# Mutations in an antibody Fv against a Methanomethylovorans RNA-binding protein

## The starting design

The starting design was an antibody Fv directed at an RNA-binding protein involved in rRNA processing, from Methanomethylovorans. All structures and binding outcomes here were computed rather than measured.

Target sequence: MRDMKRLGTVLHAFGNGTLIIQGDDKAPKGEKPHVNSSVMDKTVKRIGKVTNYFGPVANPYYTVKLDRKVNTLEARHYLNERLYVQ

Starting Fv, numbered sequentially along each chain: VH: QVQLQQSGPRLVRPSQTLSLTCAISGDSVSSNIKVDSWIRQSPSRGLEWLGRTVIIDEPTNDYAVSVKSRITVNPDTSRNQFTLQLNSVTPEDTALYYCARTQGITDGGPGPFDYWGQGTLVTVSS VL: QSALTQPASVSGSPGQSITISCTGTSSDIGRYDYISWYQQHPDKAPKVLLYEVSKRPSGVSSRFSGSKSGNTASLTISGLQAEDQADYHCSSYATDQRFVFGGGTKLTVL

Co-folded model of the target and the binder:
């Protein structure tokens, strides 16, 4: 079992399968997650991957592309939810 | 090797609270992720997942709909244990109760129940 | 009553292959691939045989294989042996983030 680190909280969910994540103070300091890092929900289910990041250096925003098997109703479930990276 | 040891009373009166404890020993390589479940088995319903506690950085609990109003699963990471509390029991809660640990979480999501306790037969009767 | 339907019993002779089915709704088993199979001998706790439809944990014989088509998962046991006589349970992680089980299948080795 690989360790997981807090990524942040879902700020927006778009219909094209993109989530915007707001980094927060509880995310580990140090190396930012790489593009293509696996994204997990708080129930340890893989939901997609990091595609980009932007904004403040300390607490950037991230973009996450959801896996195709995550449908629109499931994507909206993640609003305001914590997400993690491996 | 990972071992799960269950303890708790085997007879509970209707309307009381069923409480069980699962102590985990023998972890080899630690992870910040702990996924621990309670599962029960009866002749009429077979295996039934009751709920779990998931710890990554903070605990998150998920419960089966059938028991959601009566169940609490509490982790105790300092003692490497977790507990089941099931309130307001009836004879229909009579079952063999198991704790289980999911250890093989993969890139794809929730893993199986890798390690099981020995089972505790709990009877709910007057 | 179980969310997943399994045959109550199956039987086979040593050396044969048998298949146990596990069927549910799209939400319970069809949408995701977090499907596991467990073997349970009398008076023992279940033991995982397969996870993620077809993956075997270390130490599980390659005689156990799995597949899924639509809303039905299948466990196949090839080269049936006397020690395979046991109960077999399927489970799935459903879209509502809960685990469901089948009713179990008693395998008799003739």
């Amino acid at each position: 079992m690989r360790d997981m680190k807090r990524l942040g909280t879902v700020l927006h969910a778009f219909g094209n399968g993109t989530l915007i994540i707001q980094g927060d103070d509880k995310a580990p300091k140090g190396e930012k997650p790489h593009v293509n890092s696996s994204v997990m929900d708080k129930t340890v289910k893989r939901i997609g991957k990091v595609t980009n990041y932007f904004g403040p250096v300390a607490n950037p925003y991230y973009t996450v592309k959801l896996d195709r098997k995550v449908n629109t109703l499931e994507a909206r479930h993640y609003l305001n939810e914590r997400l993690y990276v491996q | 090797q990972v071992q799960l040891q269950q303890s708790g009373p085997r007879l509970v009166r209707p309307s009381q609270t069923l409480s069980l404890t699962c102590a985990i020993s023998g972890d080899s390589v630690s992870s910040n992720i702990k996924v621990d479940s309670w599962i029960r088995q009866s002749p009429s319903r077979g295996l039934e997942w009751l709920g779990r506690t998931v710890i990554i950085d903070e605990p998150t609990n998920d419960y089966a709909v059938s028991v959601k109003s009566r169940i609490t699963v509490n982790p105790d990471t300092s003692r490497n244990q977790f507990t089941l509390q099931l309130n307001s029991v009836t004879p229909e809660d009579t079952a063999l109760y198991y704790c289980a640990r999911t250890q093989g979480i993969t890139d794809g999501g929730p893993g199986p129940f890798d390690y099981w306790g020995q089972g505790t037969l709990v009877t709910v009767s007057s | 009553q179980s969310a997943l339907t399994q045959p109550a019993s199956v039987s086979g002779s040593p050396g044969q292959s048998i298949t146990i089915s596990c069927t549910g709704t799209s939400s319970d088993i069809g949408r995701y691939d977090y499907i596991s199979w467990y073997q349970q001998h009398p008076d023992k706790a279940p033991k995982v045989l397969l996870y993620e439809v077809s993956k075997r944990p270390s130490g599980v014989s390659s005689r156990f294989s799995g597949s899924k088509s639509g809303n039905t998962a299948s466990l196949t046991i090839s080269g049936l042996q006397a020690e395979d006589q046991a109960d077999y349970h399927c489970s799935s992680y459903a879209t509502d983030q809960r685990f469901v089980f089948g009713g179990g299948t008693k395998l008799t080795v003739l």

In CDR-H1, VH S31, N32 and I33 lay against the target's N-terminal residues. CDR-H2 placed VH I56 on target M4, K42 and Y84, while the acidic VH D57 and E58 faced a basic patch that included target R6 and R82. CDR-H3 reached target M1, V44 and K45, and in CDR-L1, VL R31 and Y32 met the target's helical E74.

## VH I33V

Shortening this CDR-H1 side chain with VH I33V gave a better predicted binder. Isoleucine had rested on target M1, M4 and V44, whereas valine kept only the methionines. The smaller branched side chain may have fitted more comfortably, but the contacts alone did not explain the gain. This variant became the working design.

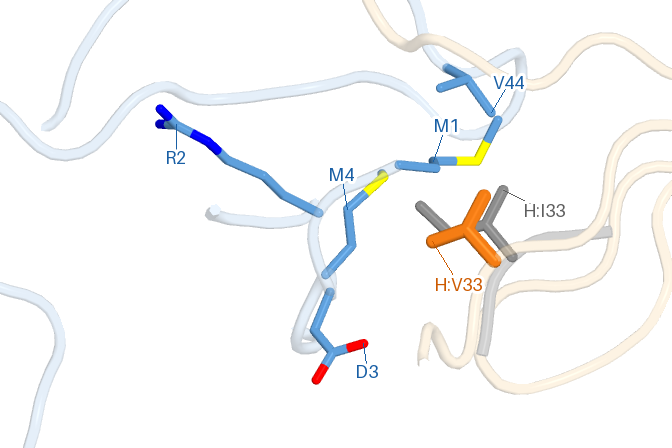
VH I33V, with the old side chain in gray, the new one in orange, and target M1, R2, D3, M4 and V44 in blue. Each close-up shows one of several predicted models, with close polar atoms joined by dashes; the description keeps to bonds found in a majority of the models.

## VH S31E and R52N

The pair VH S31E and R52N was strongly disfavored by the calculation. VH S31 had hydrogen-bonded to the backbone of target M1 and R2, while VH R52 in CDR-H2 only grazed target T43. The variant could not be placed reliably. Glutamate may have been too long for serine's close approach, though either mutation could have been responsible.

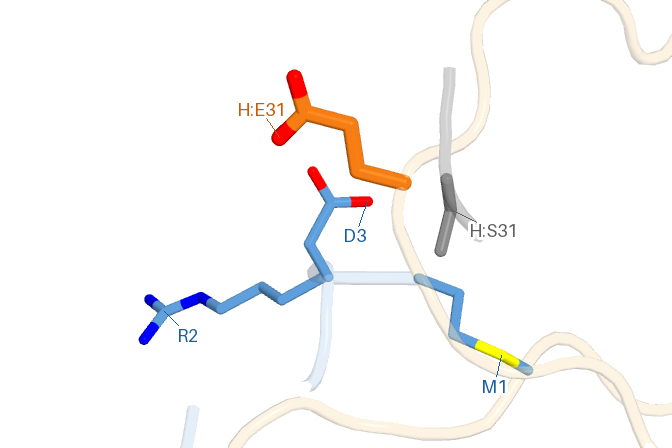
VH S31E laid onto the earlier pose, beside target M1, R2 and D3.

## VH S31D, N32E and G109R

Combining VH S31D, N32E and G109R produced a variant that ranked lower. In a shifted pose, VH D31 made a main-chain hydrogen bond with target M1, but VH E32 lost asparagine's bonds to target D3 and M4. In CDR-H3, VH R109 found no stable partner. Added negative charge near target D3 plausibly contributed.

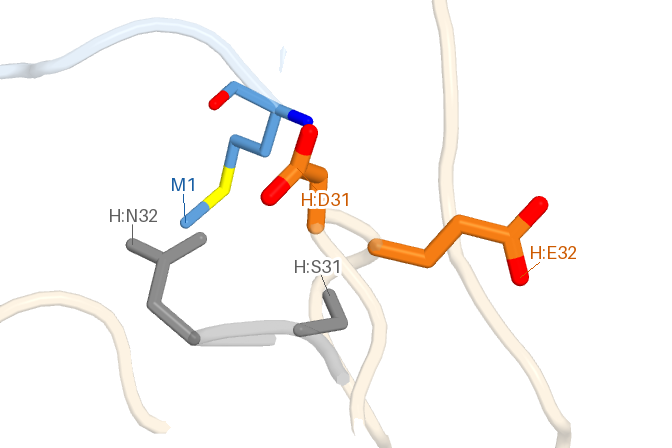
VH S31D and N32E near target M1, with the old binder laid onto the new pose.

## VH R52N and D57Y

With VH R52N and D57Y, the Fv was predicted to bind far more weakly. VH D57 had formed a salt bridge with target R6 and a hydrogen bond to target Y84, and neutral tyrosine could not supply that charge pairing. No dependable pose emerged. Because the earlier variant containing R52N behaved likewise, the loss could not be assigned to D57Y.

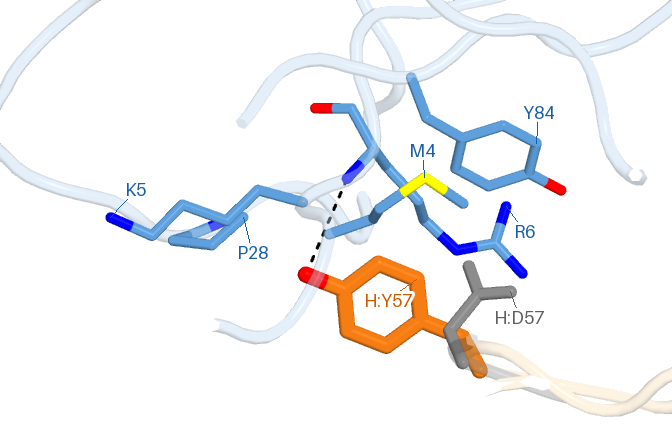
VH D57Y with target M4, K5, R6, P28 and Y84.

## VH G104D and P110L, VL Y32G

VH G104D and P110L in CDR-H3, together with VL Y32G, made a poorer predicted binder. VH P110 had leaned on target K45, and VL Y32 had hydrogen-bonded to target E74. None of the new residues held a lasting contact, and VL Y34 also let go of target K45, suggesting that this side of the interface had loosened.

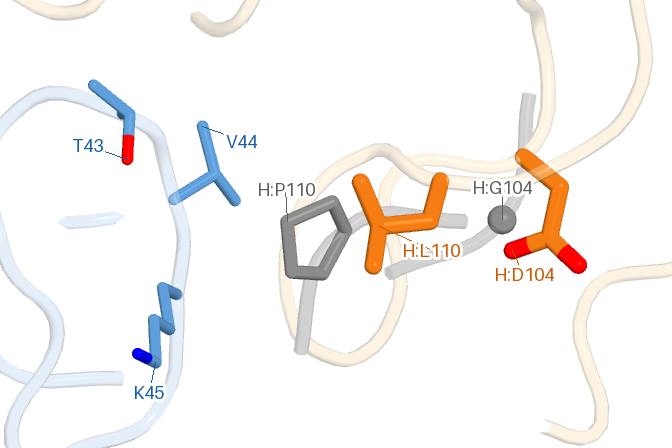
VH P110L and G104D with target T43, V44 and K45.

## VH P110I and VL Q97N

The calculation favored VH P110I with VL Q97N. Where proline had touched target K45, isoleucine lay against target V44 and formed a main-chain hydrogen bond with it. Replacing proline frees a backbone NH and relaxes the loop, which may have helped. In CDR-L3, VL N97 turned a marginal contact with target T43 into packing and hydrogen-bonded to target K45. Both mutations were carried forward, their separate contributions unknown.

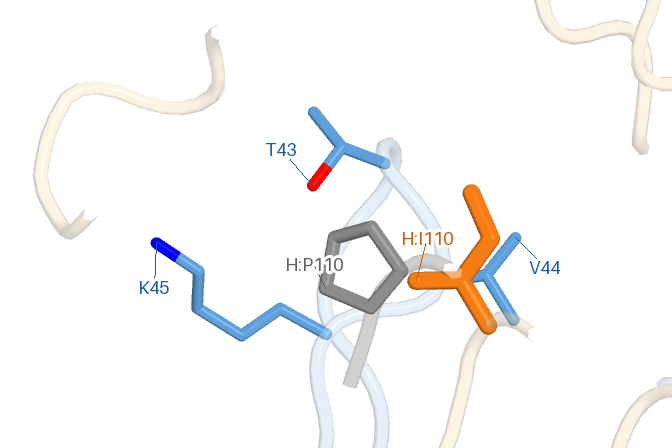
VH P110I beside target T43, V44 and K45.

## VH T60Y, D107G and G108M

Adding VH T60Y, D107G and G108M gave a variant predicted to bind more tightly. VH Y60 rested on target K42, as threonine had. In CDR-H3, the backbone hydrogen bond at VH 107 moved from target R46 to Q86, and VH M108 lay along target K45 and R46, where glycine had offered little. Methionine can cover the hydrocarbon stems of such basic residues, one possible source of the gain. All three mutations entered the working design.

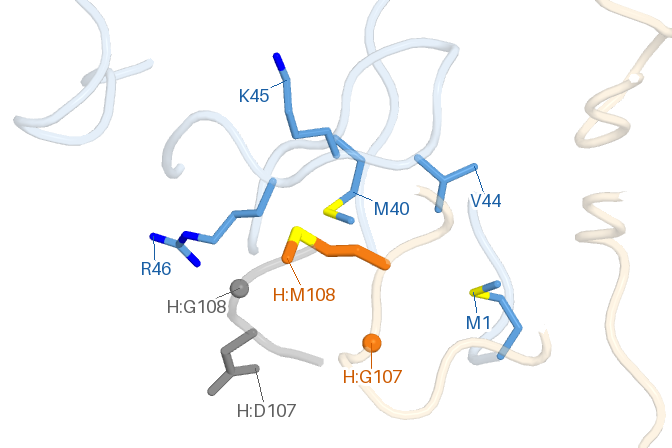
VH D107G and G108M with target M1, M40, V44, K45 and R46, the old binder laid onto the new pose.

## VH I56W

The single mutation VH I56W ranked far lower. Isoleucine had nestled among target M4, V44 and Y84. Tryptophan kept M4 and Y84 but lost V44, and the neighboring VH D57 lost its hydrogen bond to target Y84. The bulky indole probably disturbed a site suited to a compact hydrophobic group.

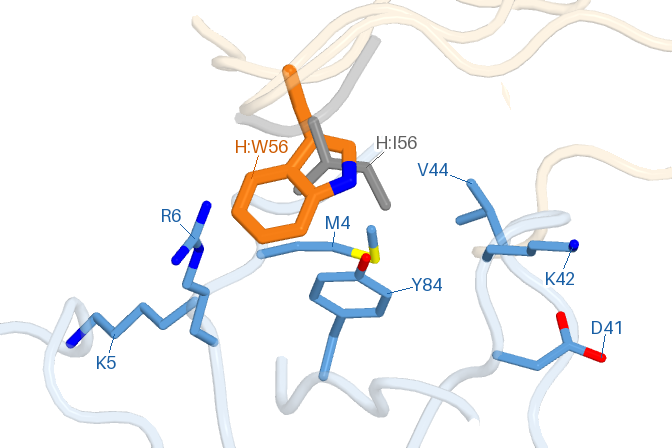
VH I56W among target residues including M4, R6, V44 and Y84.

## VH S30D

VH S30D left predicted binding essentially unchanged. Serine and aspartate both only skimmed target D3, so this CDR-H1 position appeared peripheral. The working design kept serine.

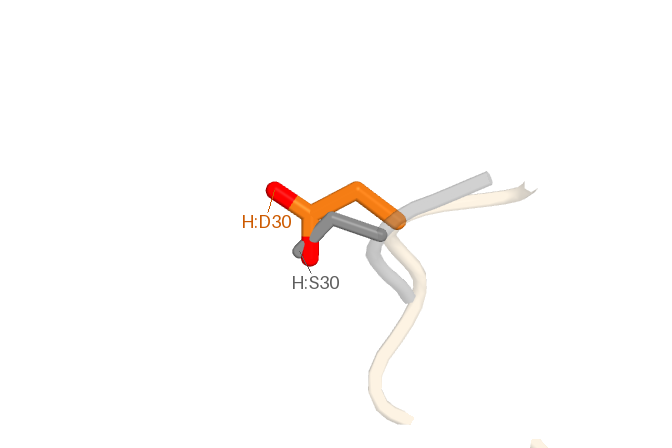
VH S30D, with no target residue near enough to be drawn.

## VH V54W, I56F and E58F

Three aromatic mutations in CDR-H2, VH V54W, I56F and E58F, yielded a much poorer predicted binder. VH V54 had lightly touched target K42 and V44, VH I56 had occupied the hydrophobic patch, and VH E58 had paired with target R6 and R82. The variant had no trustworthy pose, so crowding and lost charge pairing remained only plausible explanations.

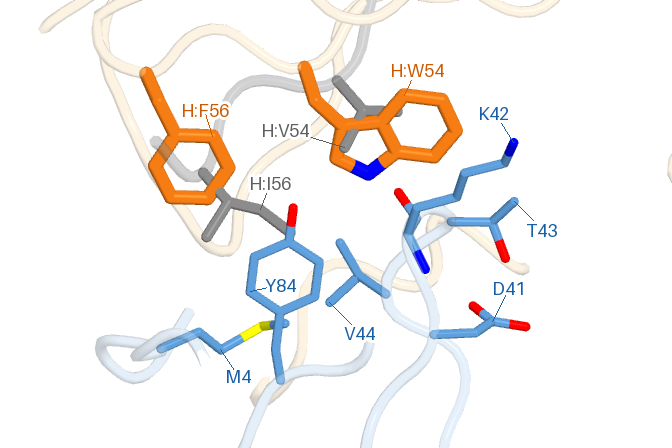
VH I56F and V54W laid onto the earlier pose, near target M4, K42, V44 and Y84.

## VH Y60T and VL R31G

The reversion VH Y60T, combined with VL R31G, was disfavored by the calculation. Threonine scarcely reached target K42, against which tyrosine had packed. Glycine gave up both the salt bridge from VL R31 to target E74 and its hydrogen bond to the backbone of target K69. Either change could have accounted for the decline.

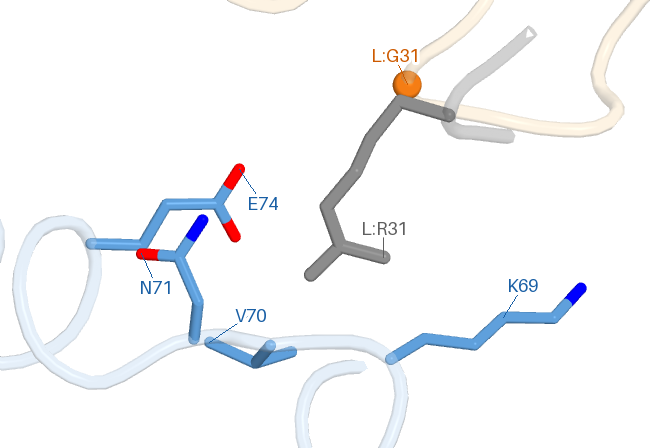
VL R31G with target K69, V70, N71 and E74.

## VH S31G and VL R31K

The variant carrying VH S31G and VL R31K was predicted to bind much more weakly. Lysine preserved arginine's bonds to target K69 and E74, whereas glycine lost serine's hydrogen bonds to target M1 and D3. Some VH packing on target T43, V44 and K45 also disappeared. The contacts pointed toward the missing serine hydroxyl, although neither mutation was tested alone.

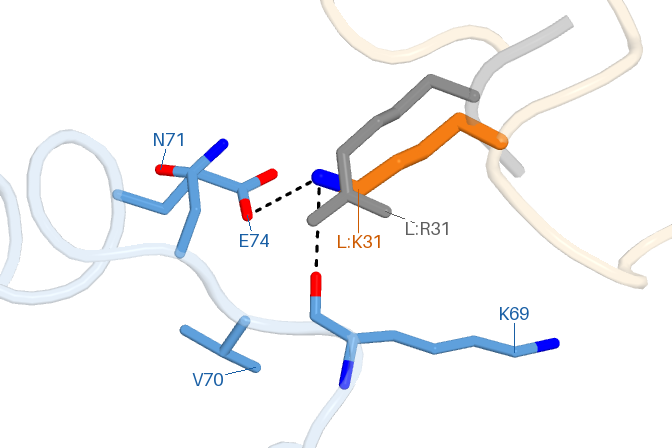
VL R31K with target K69, V70, N71 and E74.

## VH G104N, VL R31S and Y93D

VH G104N with VL R31S and Y93D ranked far below the working design. The short, neutral VL S31 lost arginine's bonds to target K69 and E74. The other mutated positions had little contact before or after, but VH S31 and V33 lost interactions with target M1, suggesting a disturbance that spread across the interface.

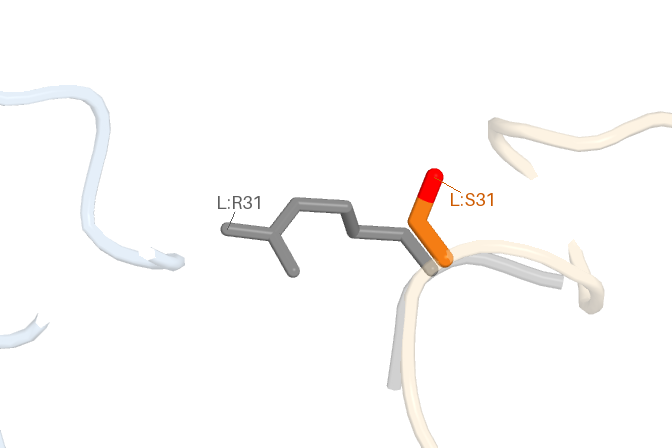
VL R31S, with the old binder laid onto the new pose and no target residue close enough to be drawn.

## VH D57N

On its own, VH D57N made a far poorer predicted binder. Aspartate had held target R6 by a salt bridge and target Y84 by a hydrogen bond, and with asparagine no reliable pose was found. Since the amide is nearly the same size as the carboxylate, the negative charge was probably what mattered, a reading consistent with the D57Y variant.

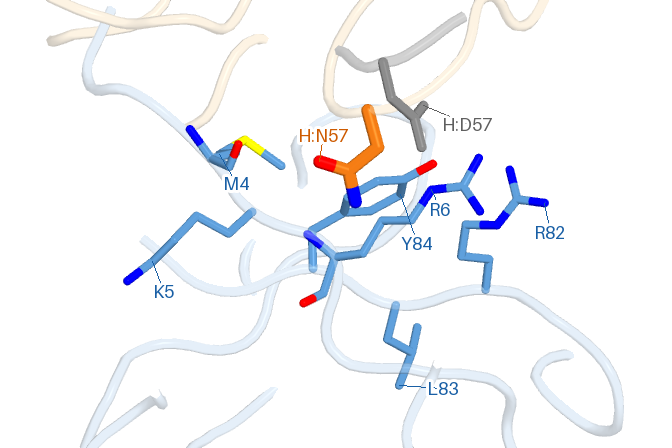
VH D57N laid onto the earlier pose, near target R6, R82 and Y84.

## VH V54W and Y60L

Together, VH V54W and Y60L ranked lower. Tryptophan improved on valine's faint contact, lying against target K42 and T43 and hydrogen-bonding to the K42 backbone. However, leucine largely lost tyrosine's contact with target K42, and CDR-H1 lost hydrogen bonds to target M1 and D3. The local gains apparently did not repay those losses.

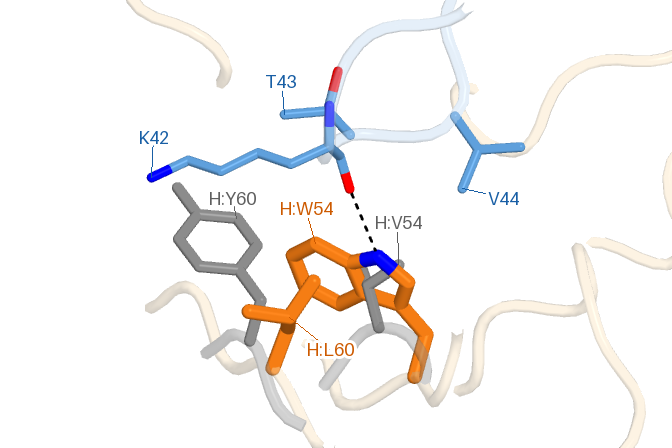
VH V54W and Y60L with target K42, T43 and V44.

## The final design

The best design carried VH I33V, T60Y, D107G, G108M and P110I with VL Q97N. It ranked far higher than the start, and its interface was predicted with confidence.

Final Fv: VH: QVQLQQSGPRLVRPSQTLSLTCAISGDSVSSNVKVDSWIRQSPSRGLEWLGRTVIIDEPYNDYAVSVKSRITVNPDTSRNQFTLQLNSVTPEDTALYYCARTQGITGMGIGPFDYWGQGTLVTVSS VL: QSALTQPASVSGSPGQSITISCTGTSSDIGRYDYISWYQQHPDKAPKVLLYEVSKRPSGVSSRFSGSKSGNTASLTISGLQAEDQADYHCSSYATDNRFVFGGGTKLTVL

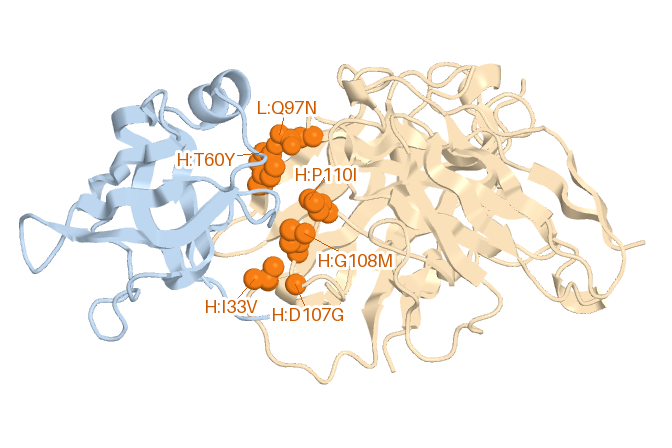
The final complex, with the target in pale blue, the binder in pale orange and side chains that differ from the start as orange spheres.

## What this target wants from a binder

The predictions favored acidic side chains at VH 57 and 58, facing target R6 and R82, beside a compact hydrophobic residue at VH 56 on target M4, V44 and Y84. Single mutations gave the clearest support for VH D57 and I56, and for valine over isoleucine at VH 33.

Evidence from combined mutations was less direct. It favored small, neutral hydrogen-bonding residues at VH 31 and 32 along the target's N-terminus, and VH Y60, M108 and I110 against the target loop from K42 to R46. Opposite target E74, it favored the positive charge of VL R31 and the hydroxyl of VL Y32.

The predictions argued against neutralizing VH D57, putting a large aromatic at VH 56, placing acids at VH 31 and 32, or trimming the VL side chains that reached target E74.